Substitutions in a minibinder against Branchiostoma lanceolatum Hypp9652

The starting design was a 66-residue, three-helix minibinder set against the Hypp9652 protein of Branchiostoma lanceolatum. All structures and binding effects described here were predicted by computation, and none was measured in a laboratory.

Target sequence: MEHFVGTWKLFRFDFEKMKKFYVSLGLPAAVFDAPKERWNILKLEVTGDGTIWKHCNFPKGDETVTFDLEHGTFTRMGSTGQQASPQGSFKMKDGVVFTEESVGGDRKLTGTKKMDGDDMILGKTFGDISAEAVFQKCE

Starting design: PTPEEVYEDLRVGVFRKVFVGEGITFDVIRKMSEAIEKIKSMLESGGASDEEINKELEKLRDIISQ

The binder's first helix ran along the target, placing F15 and F19 among largely nonpolar side chains and E8 and D9 beside target R38. The loop that followed formed backbone hydrogen bonds with target R76, E101 and K124. The second helix lay against target L25 to P28 and V103, and the third against target F58 to K60. Each step was compared with the parent, the best design up to that point.

Step 1, K17A in the first helix, left predicted binding about the same. The lysine had touched target F58 and formed a salt bridge with target E63, but also lay near the like charge of target R76. Alanine kept only the F58 contact. Losing an attraction and a repulsion together may have had little net effect. The starting design remained the parent.

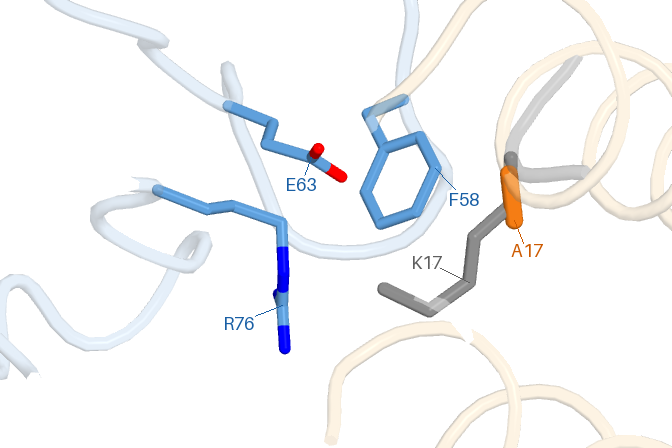
K17A beside target F58, E63 and R76, with the old side chain in gray, the new one in orange and target residues in blue. Throughout, dashed lines are the polar contacts of just the one model drawn; the text follows the consensus of the predictions, so the two can differ.

In step 2, S65Y near the end of the third helix was neither favored nor disfavored by the calculation. Tyrosine extended the serine's contact with target K60 to F58 and P59, while binder K17 lost its contact with target F58, and binder R61 and I64 lost theirs with target P59. The ring seemed to take over surface that was already covered, and it was not retained.

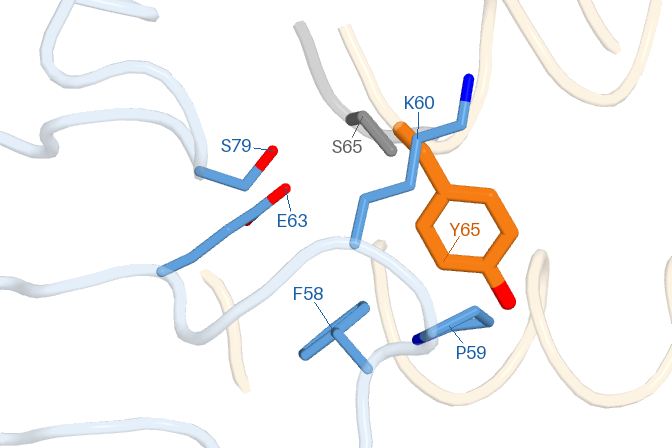
S65Y with target F58, P59, K60, E63 and S79.

Step 3 introduced F15Q/F19E in the first helix, and the design was predicted to bind much more weakly. F15 had been surrounded by target L10, M18, Y22, F32, W39 and L42. F19 had rested against target M18, Y22, L122, K124 and A131 to A133. With polar side chains at both positions, the binder could not be placed reliably, so no new contacts could be described. The pair, which probably removed the nonpolar core of the interface, was discarded.

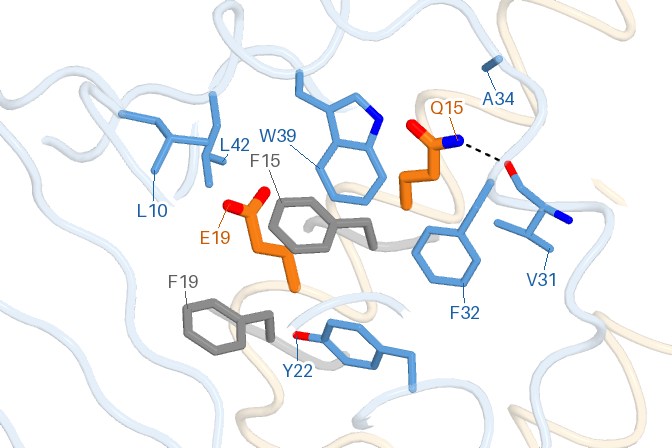
F15Q/F19E with target L10, Y22, V31, F32, A34, W39 and L42.

Step 4 tested F19E alone, which the calculation disfavored. Glutamate hydrogen-bonded to target Y22 and touched target M18 and L42, but lost the ring's contacts with target L122 and A131 to A133. A charged group in so nonpolar a site would be costly to strip of water, which may explain the result. The penalty was smaller than in step 3, suggesting that F15Q had added to that loss. F19 was kept.

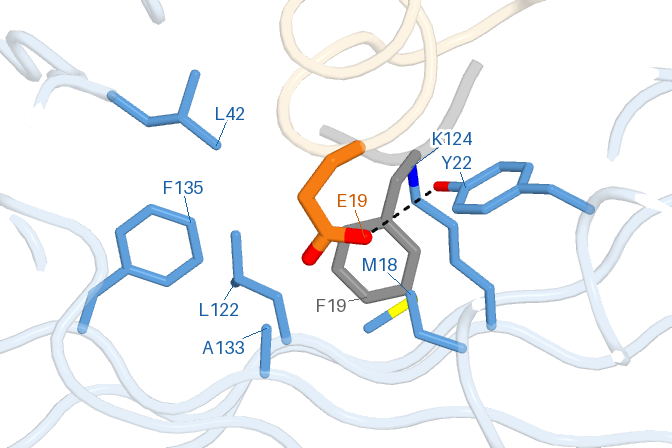
F19E with target M18, Y22, L42, L122, K124, A133 and F135.

With I36P in step 5, the binder was predicted to bind more weakly. The isoleucine, in the second helix, had leaned against target P28, and the position of the proline variant on the target was uncertain. Proline lacks the amide hydrogen that a helix needs, so a distorted helix may have mattered more than the lost contact. The parent was unchanged.

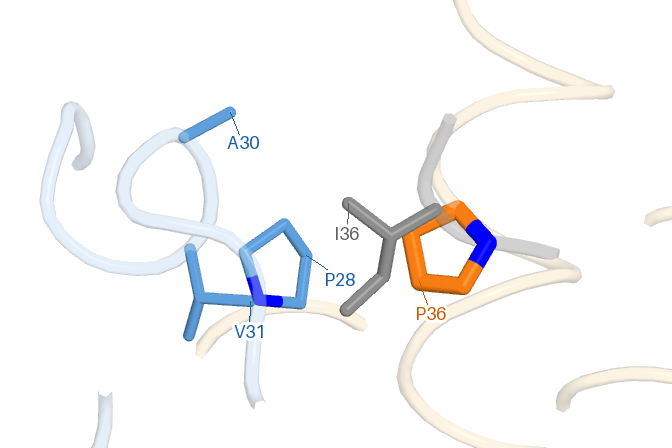
I36P near target P28, A30 and V31.

Step 6, E5L/V12A in the first helix, made no appreciable difference to predicted binding. Position 5 only grazed target R38 as either residue. At position 12, alanine still reached target R38 but no longer W39, while binder F26 gained a contact with target R107. The smaller side chain appeared tolerable in this combination, but neither substitution was carried forward.

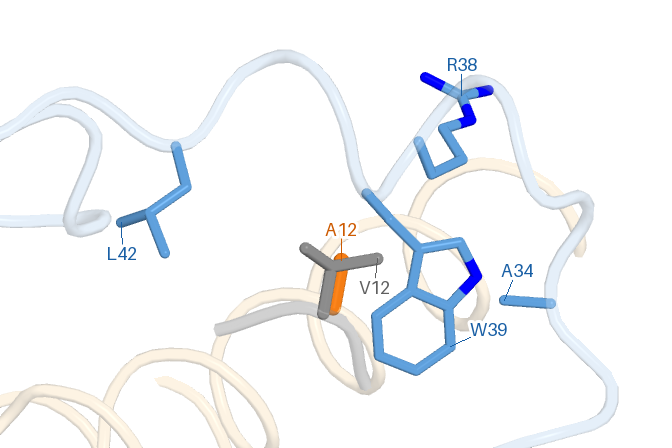
V12A with target A34, R38, W39 and L42.

The calculation was similarly indifferent to I64F in step 7. Isoleucine in the third helix had rested on target F58 and P59, whereas phenylalanine left both and merely brushed target E63. Contacts also shifted along the first helix, where R11 reached target W39 and D9 lost its salt bridge with target R38. The larger side chain found no new surface to cover, and I64 stayed.

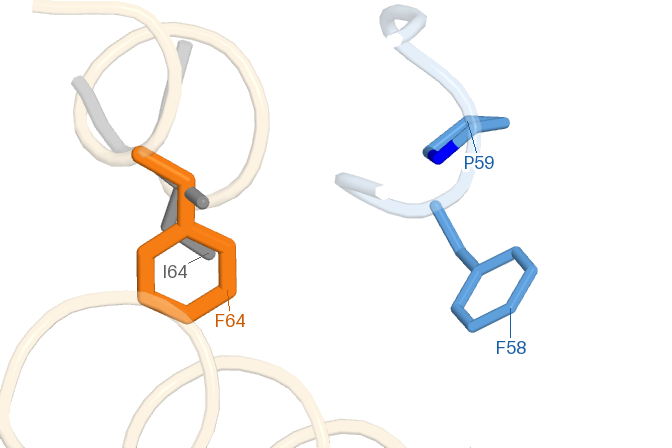
I64F beside target F58 and P59.

Step 8 placed I24F in the loop after the first helix, and predicted binding held level. The isoleucine's contact had been a backbone hydrogen bond to target E101. Phenylalanine instead touched target L109, and binder G23 gained a backbone hydrogen bond to target R76. This looked like an even exchange, and it was not adopted.

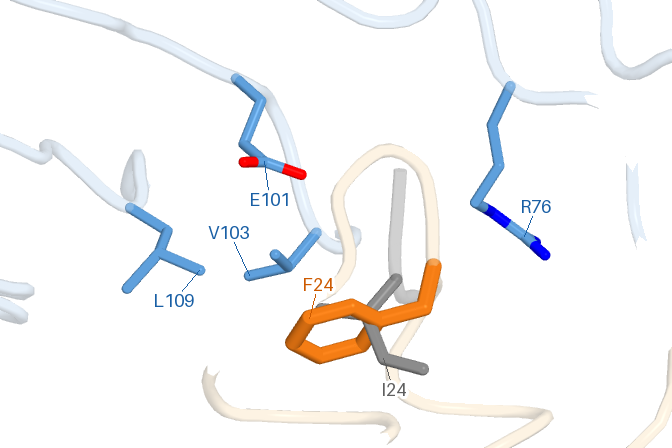
I24F with target R76, E101, V103 and L109.

V18M, in step 9, was predicted to bind about as tightly as the parent. Methionine preserved the valine's contacts with target Y22 and L27, reached target L25 and added a backbone hydrogen bond to Y22. Either nonpolar side chain seemed to suit this part of the first helix, although the contacts did not explain why the additions brought no gain. Valine was kept.

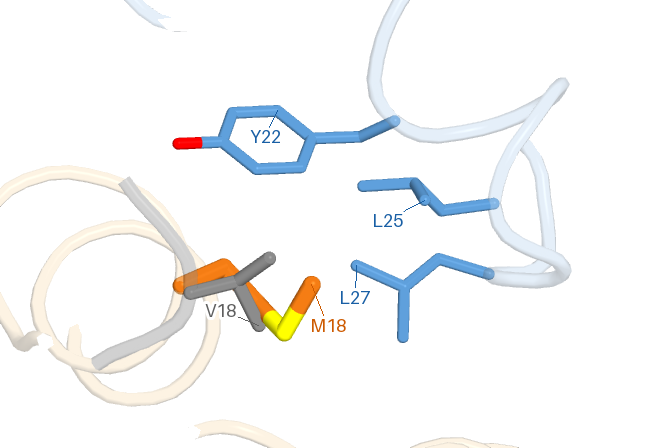
V18M among target Y22, L25 and L27.

Step 10 combined E8Q/S65E, with little change in predicted binding. Glutamine stayed against target A34, P35 and R38 but gave up the salt bridge to R38. Glutamate at position 65 touched target F58 and K60 and hydrogen-bonded to the K60 backbone, in place of the serine's backbone bond to target S79. The two effects may each have been small or may have cancelled. The pair was set aside.

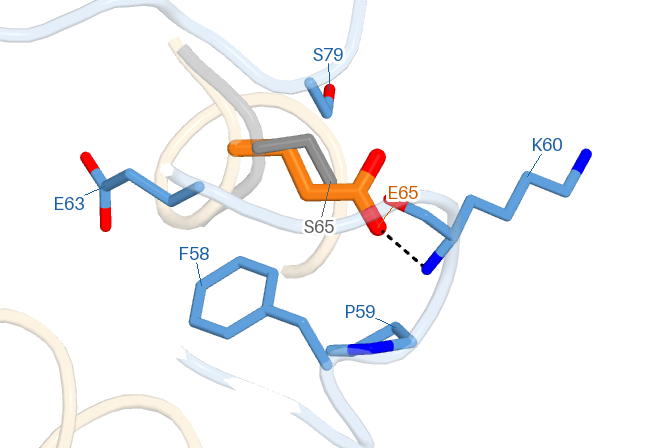
S65E with target F58, P59, K60, E63 and S79.

In step 11, M32L/S65A gave an essentially unchanged prediction. Leucine in the second helix made fuller contact with target L27, which methionine had only skimmed. Alanine kept the contact with target K60 and a backbone hydrogen bond to target S79. Serine, tyrosine, glutamate and alanine had now given similar results at position 65, suggesting that its side chain mattered little. The starting design was still the parent.

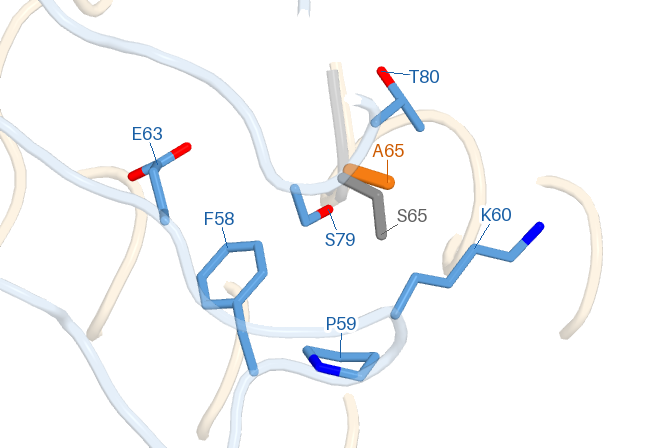
S65A with target F58, P59, K60, E63, S79 and T80.

Step 12, E22P in the loop after the first helix, was predicted to bind more tightly. Glutamate had lain against target V65 and F74, with salt bridges to target K113 and K124 and a backbone hydrogen bond to target R76. Proline gave up these polar bonds and nestled against target V65, F74, R76 and Q87. Nearby, binder R16 lost a hydrogen bond to target N57, and binder K17 left target F58. A nonpolar ring may have suited the valine and phenylalanine better than a buried charge, and proline may also have stiffened the loop. This design became the parent.

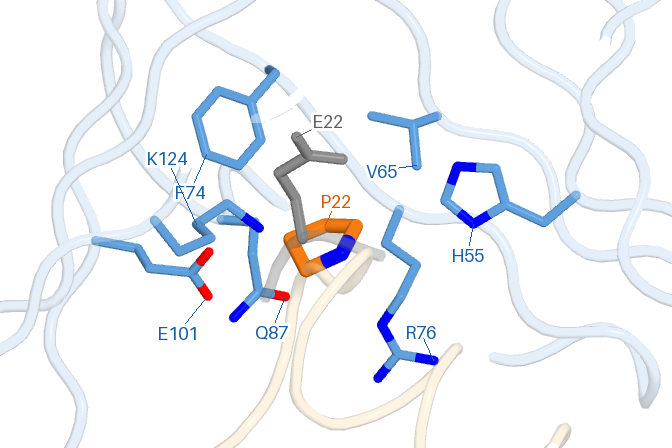
E22P with target H55, V65, F74, R76, Q87, E101 and K124.

Step 13 added R11L in the first helix and was favored by the calculation. In the parent, arginine touched target V31 and A34 without forming a salt bridge or hydrogen bond. Leucine met the same residues, and binder E8 gained a contact with target A34. The likely advantage was a nonpolar side chain, well suited to a helix, replacing an unpaired charge on a nonpolar patch. R11L/E22P became the parent.

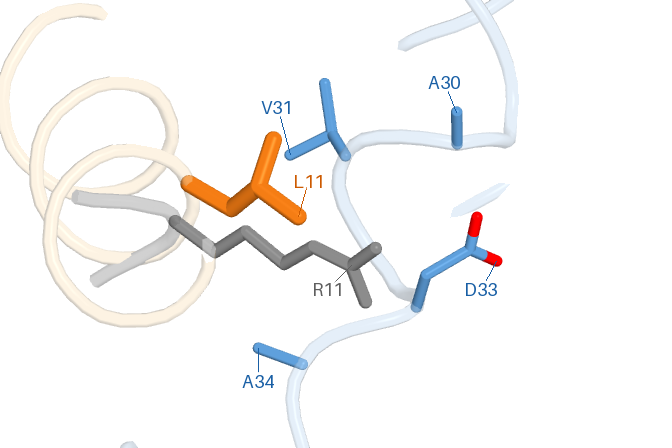
R11L with target A30, V31, D33 and A34.

D9N in step 14 produced no clear shift in predicted binding. The aspartate's salt bridge with target R38 became a hydrogen bond from asparagine, and binder V20 gained a contact with target L42. The charge at this first-helix position seemed dispensable, but the substitution offered no advantage and was not kept.

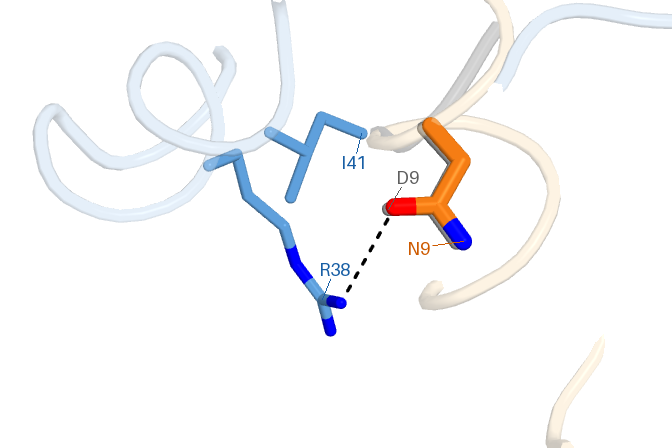
D9N beside target R38 and I41.

Step 15 tried D9S, which the calculation also placed level with the parent. Serine was only marginally in contact with target R38 and I41 and formed no bond to replace the salt bridge. Together with step 14, this suggested that the bridge contributed little, perhaps because binder E8 also paired with target R38. D9 remained.

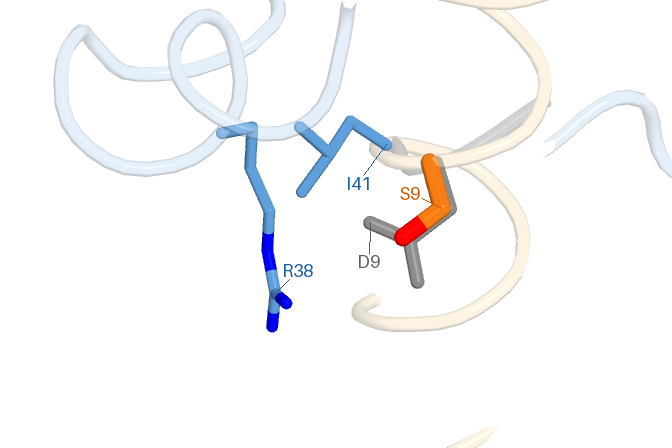
D9S beside target R38 and I41.

For R16Q/K17R in step 16, the calculation predicted tighter binding. Glutamine retained the arginine's contacts with target L42 and F58 and its hydrogen bond to the backbone of target C56, but lost those with target N57. In this parent, K17 had only been close to the like charge of target R76. Arginine remained close to that charge but also lay against target F58 and R76. Its flat guanidinium group can stack on aromatic rings and other arginines, and the pair also removed a positive charge near target R76. Either could have helped, and neither substitution was tested alone. Both joined the parent.

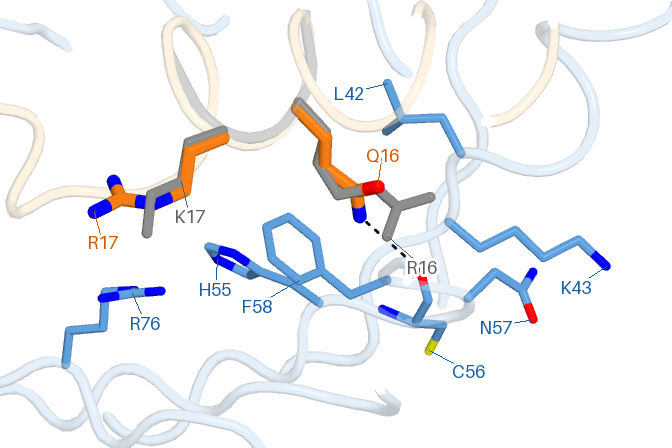
R16Q/K17R with target L42, K43, H55, C56, N57, F58 and R76.

Step 17, S33A in the second helix, neither raised nor lowered predicted binding appreciably. The serine's hydrogen bond to the backbone of target G26 gave way to a contact between alanine and target L27, which binder V14 now also touched. A small polar contact was apparently traded for a comparable nonpolar one, and serine was retained.

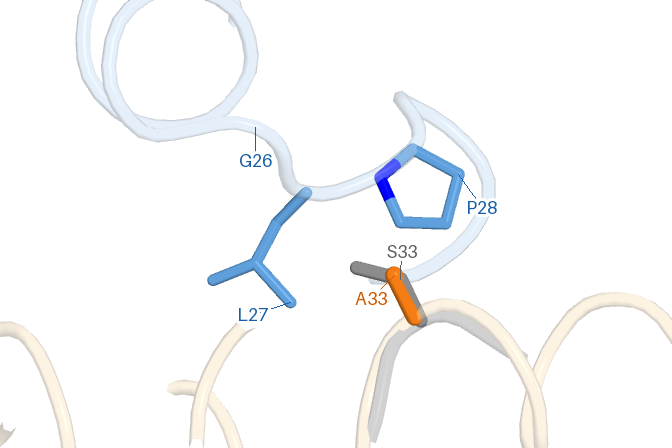
S33A with target G26, L27 and P28.

Step 18 introduced E8F/L11K, and the design was predicted to bind more weakly. Phenylalanine covered target A34, P35 and R38 as glutamate had, without the salt bridge. Lysine kept target V31, lost target A34 and paired with target D33, while binder K40 lost its own salt bridge to D33. The new ion pair may therefore only have replaced an existing one. A cost for restoring charge at position 11 would agree with step 13, but the two substitutions were not separated. Neither was kept.

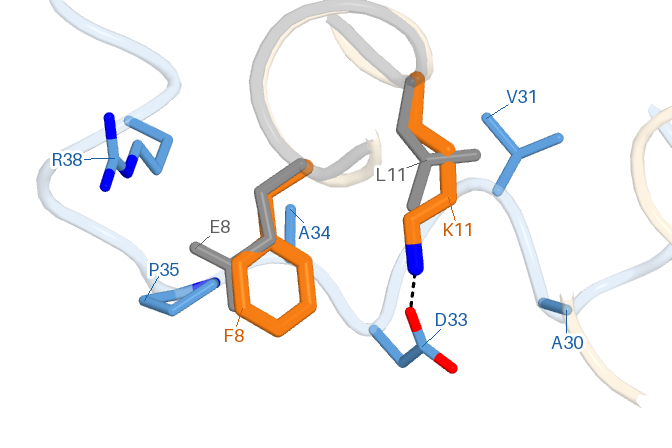
E8F/L11K with target A30, V31, D33, A34, P35 and R38.

The best design overall was that of step 16, carrying R11L/R16Q/K17R/E22P. It was predicted to bind much more tightly than the starting design, and its interface was modelled with confidence.

Final design: PTPEEVYEDLLVGVFQRVFVGPGITFDVIRKMSEAIEKIKSMLESGGASDEEINKELEKLRDIISQ

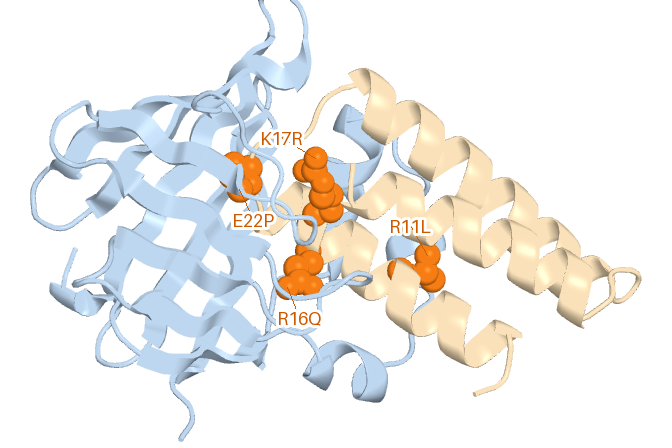
The whole final complex, with the target in pale blue, the binder in pale orange and the side chains that differ from the start as orange spheres.

Taken together, the predictions favored a nonpolar core on the binder's first helix. F19 filled the site formed by target M18, Y22, L122 and A133, and F15 lay against target F32, W39 and L42, although the evidence for F15 came only from a double substitution. Around this core, the calculation preferred leucine to arginine at binder position 11, over target V31 and A34, and proline to glutamate at binder position 22, against target V65 and F74. It also favored binder Q16 and R17 as a pair beside target F58 and R76.

The predictions argued against polar or charged replacements for the two core phenylalanines, against proline at position 36 in the second helix, and against E8F/L11K. Binder positions 9 and 65 tolerated varied side chains, and larger nonpolar residues at 18, 24 and 64 brought no computed gain. The salt bridges of binder D9, K17 and E22 could each be lost without a predicted penalty, so this target appeared to reward well-fitted nonpolar contact more than ion pairs.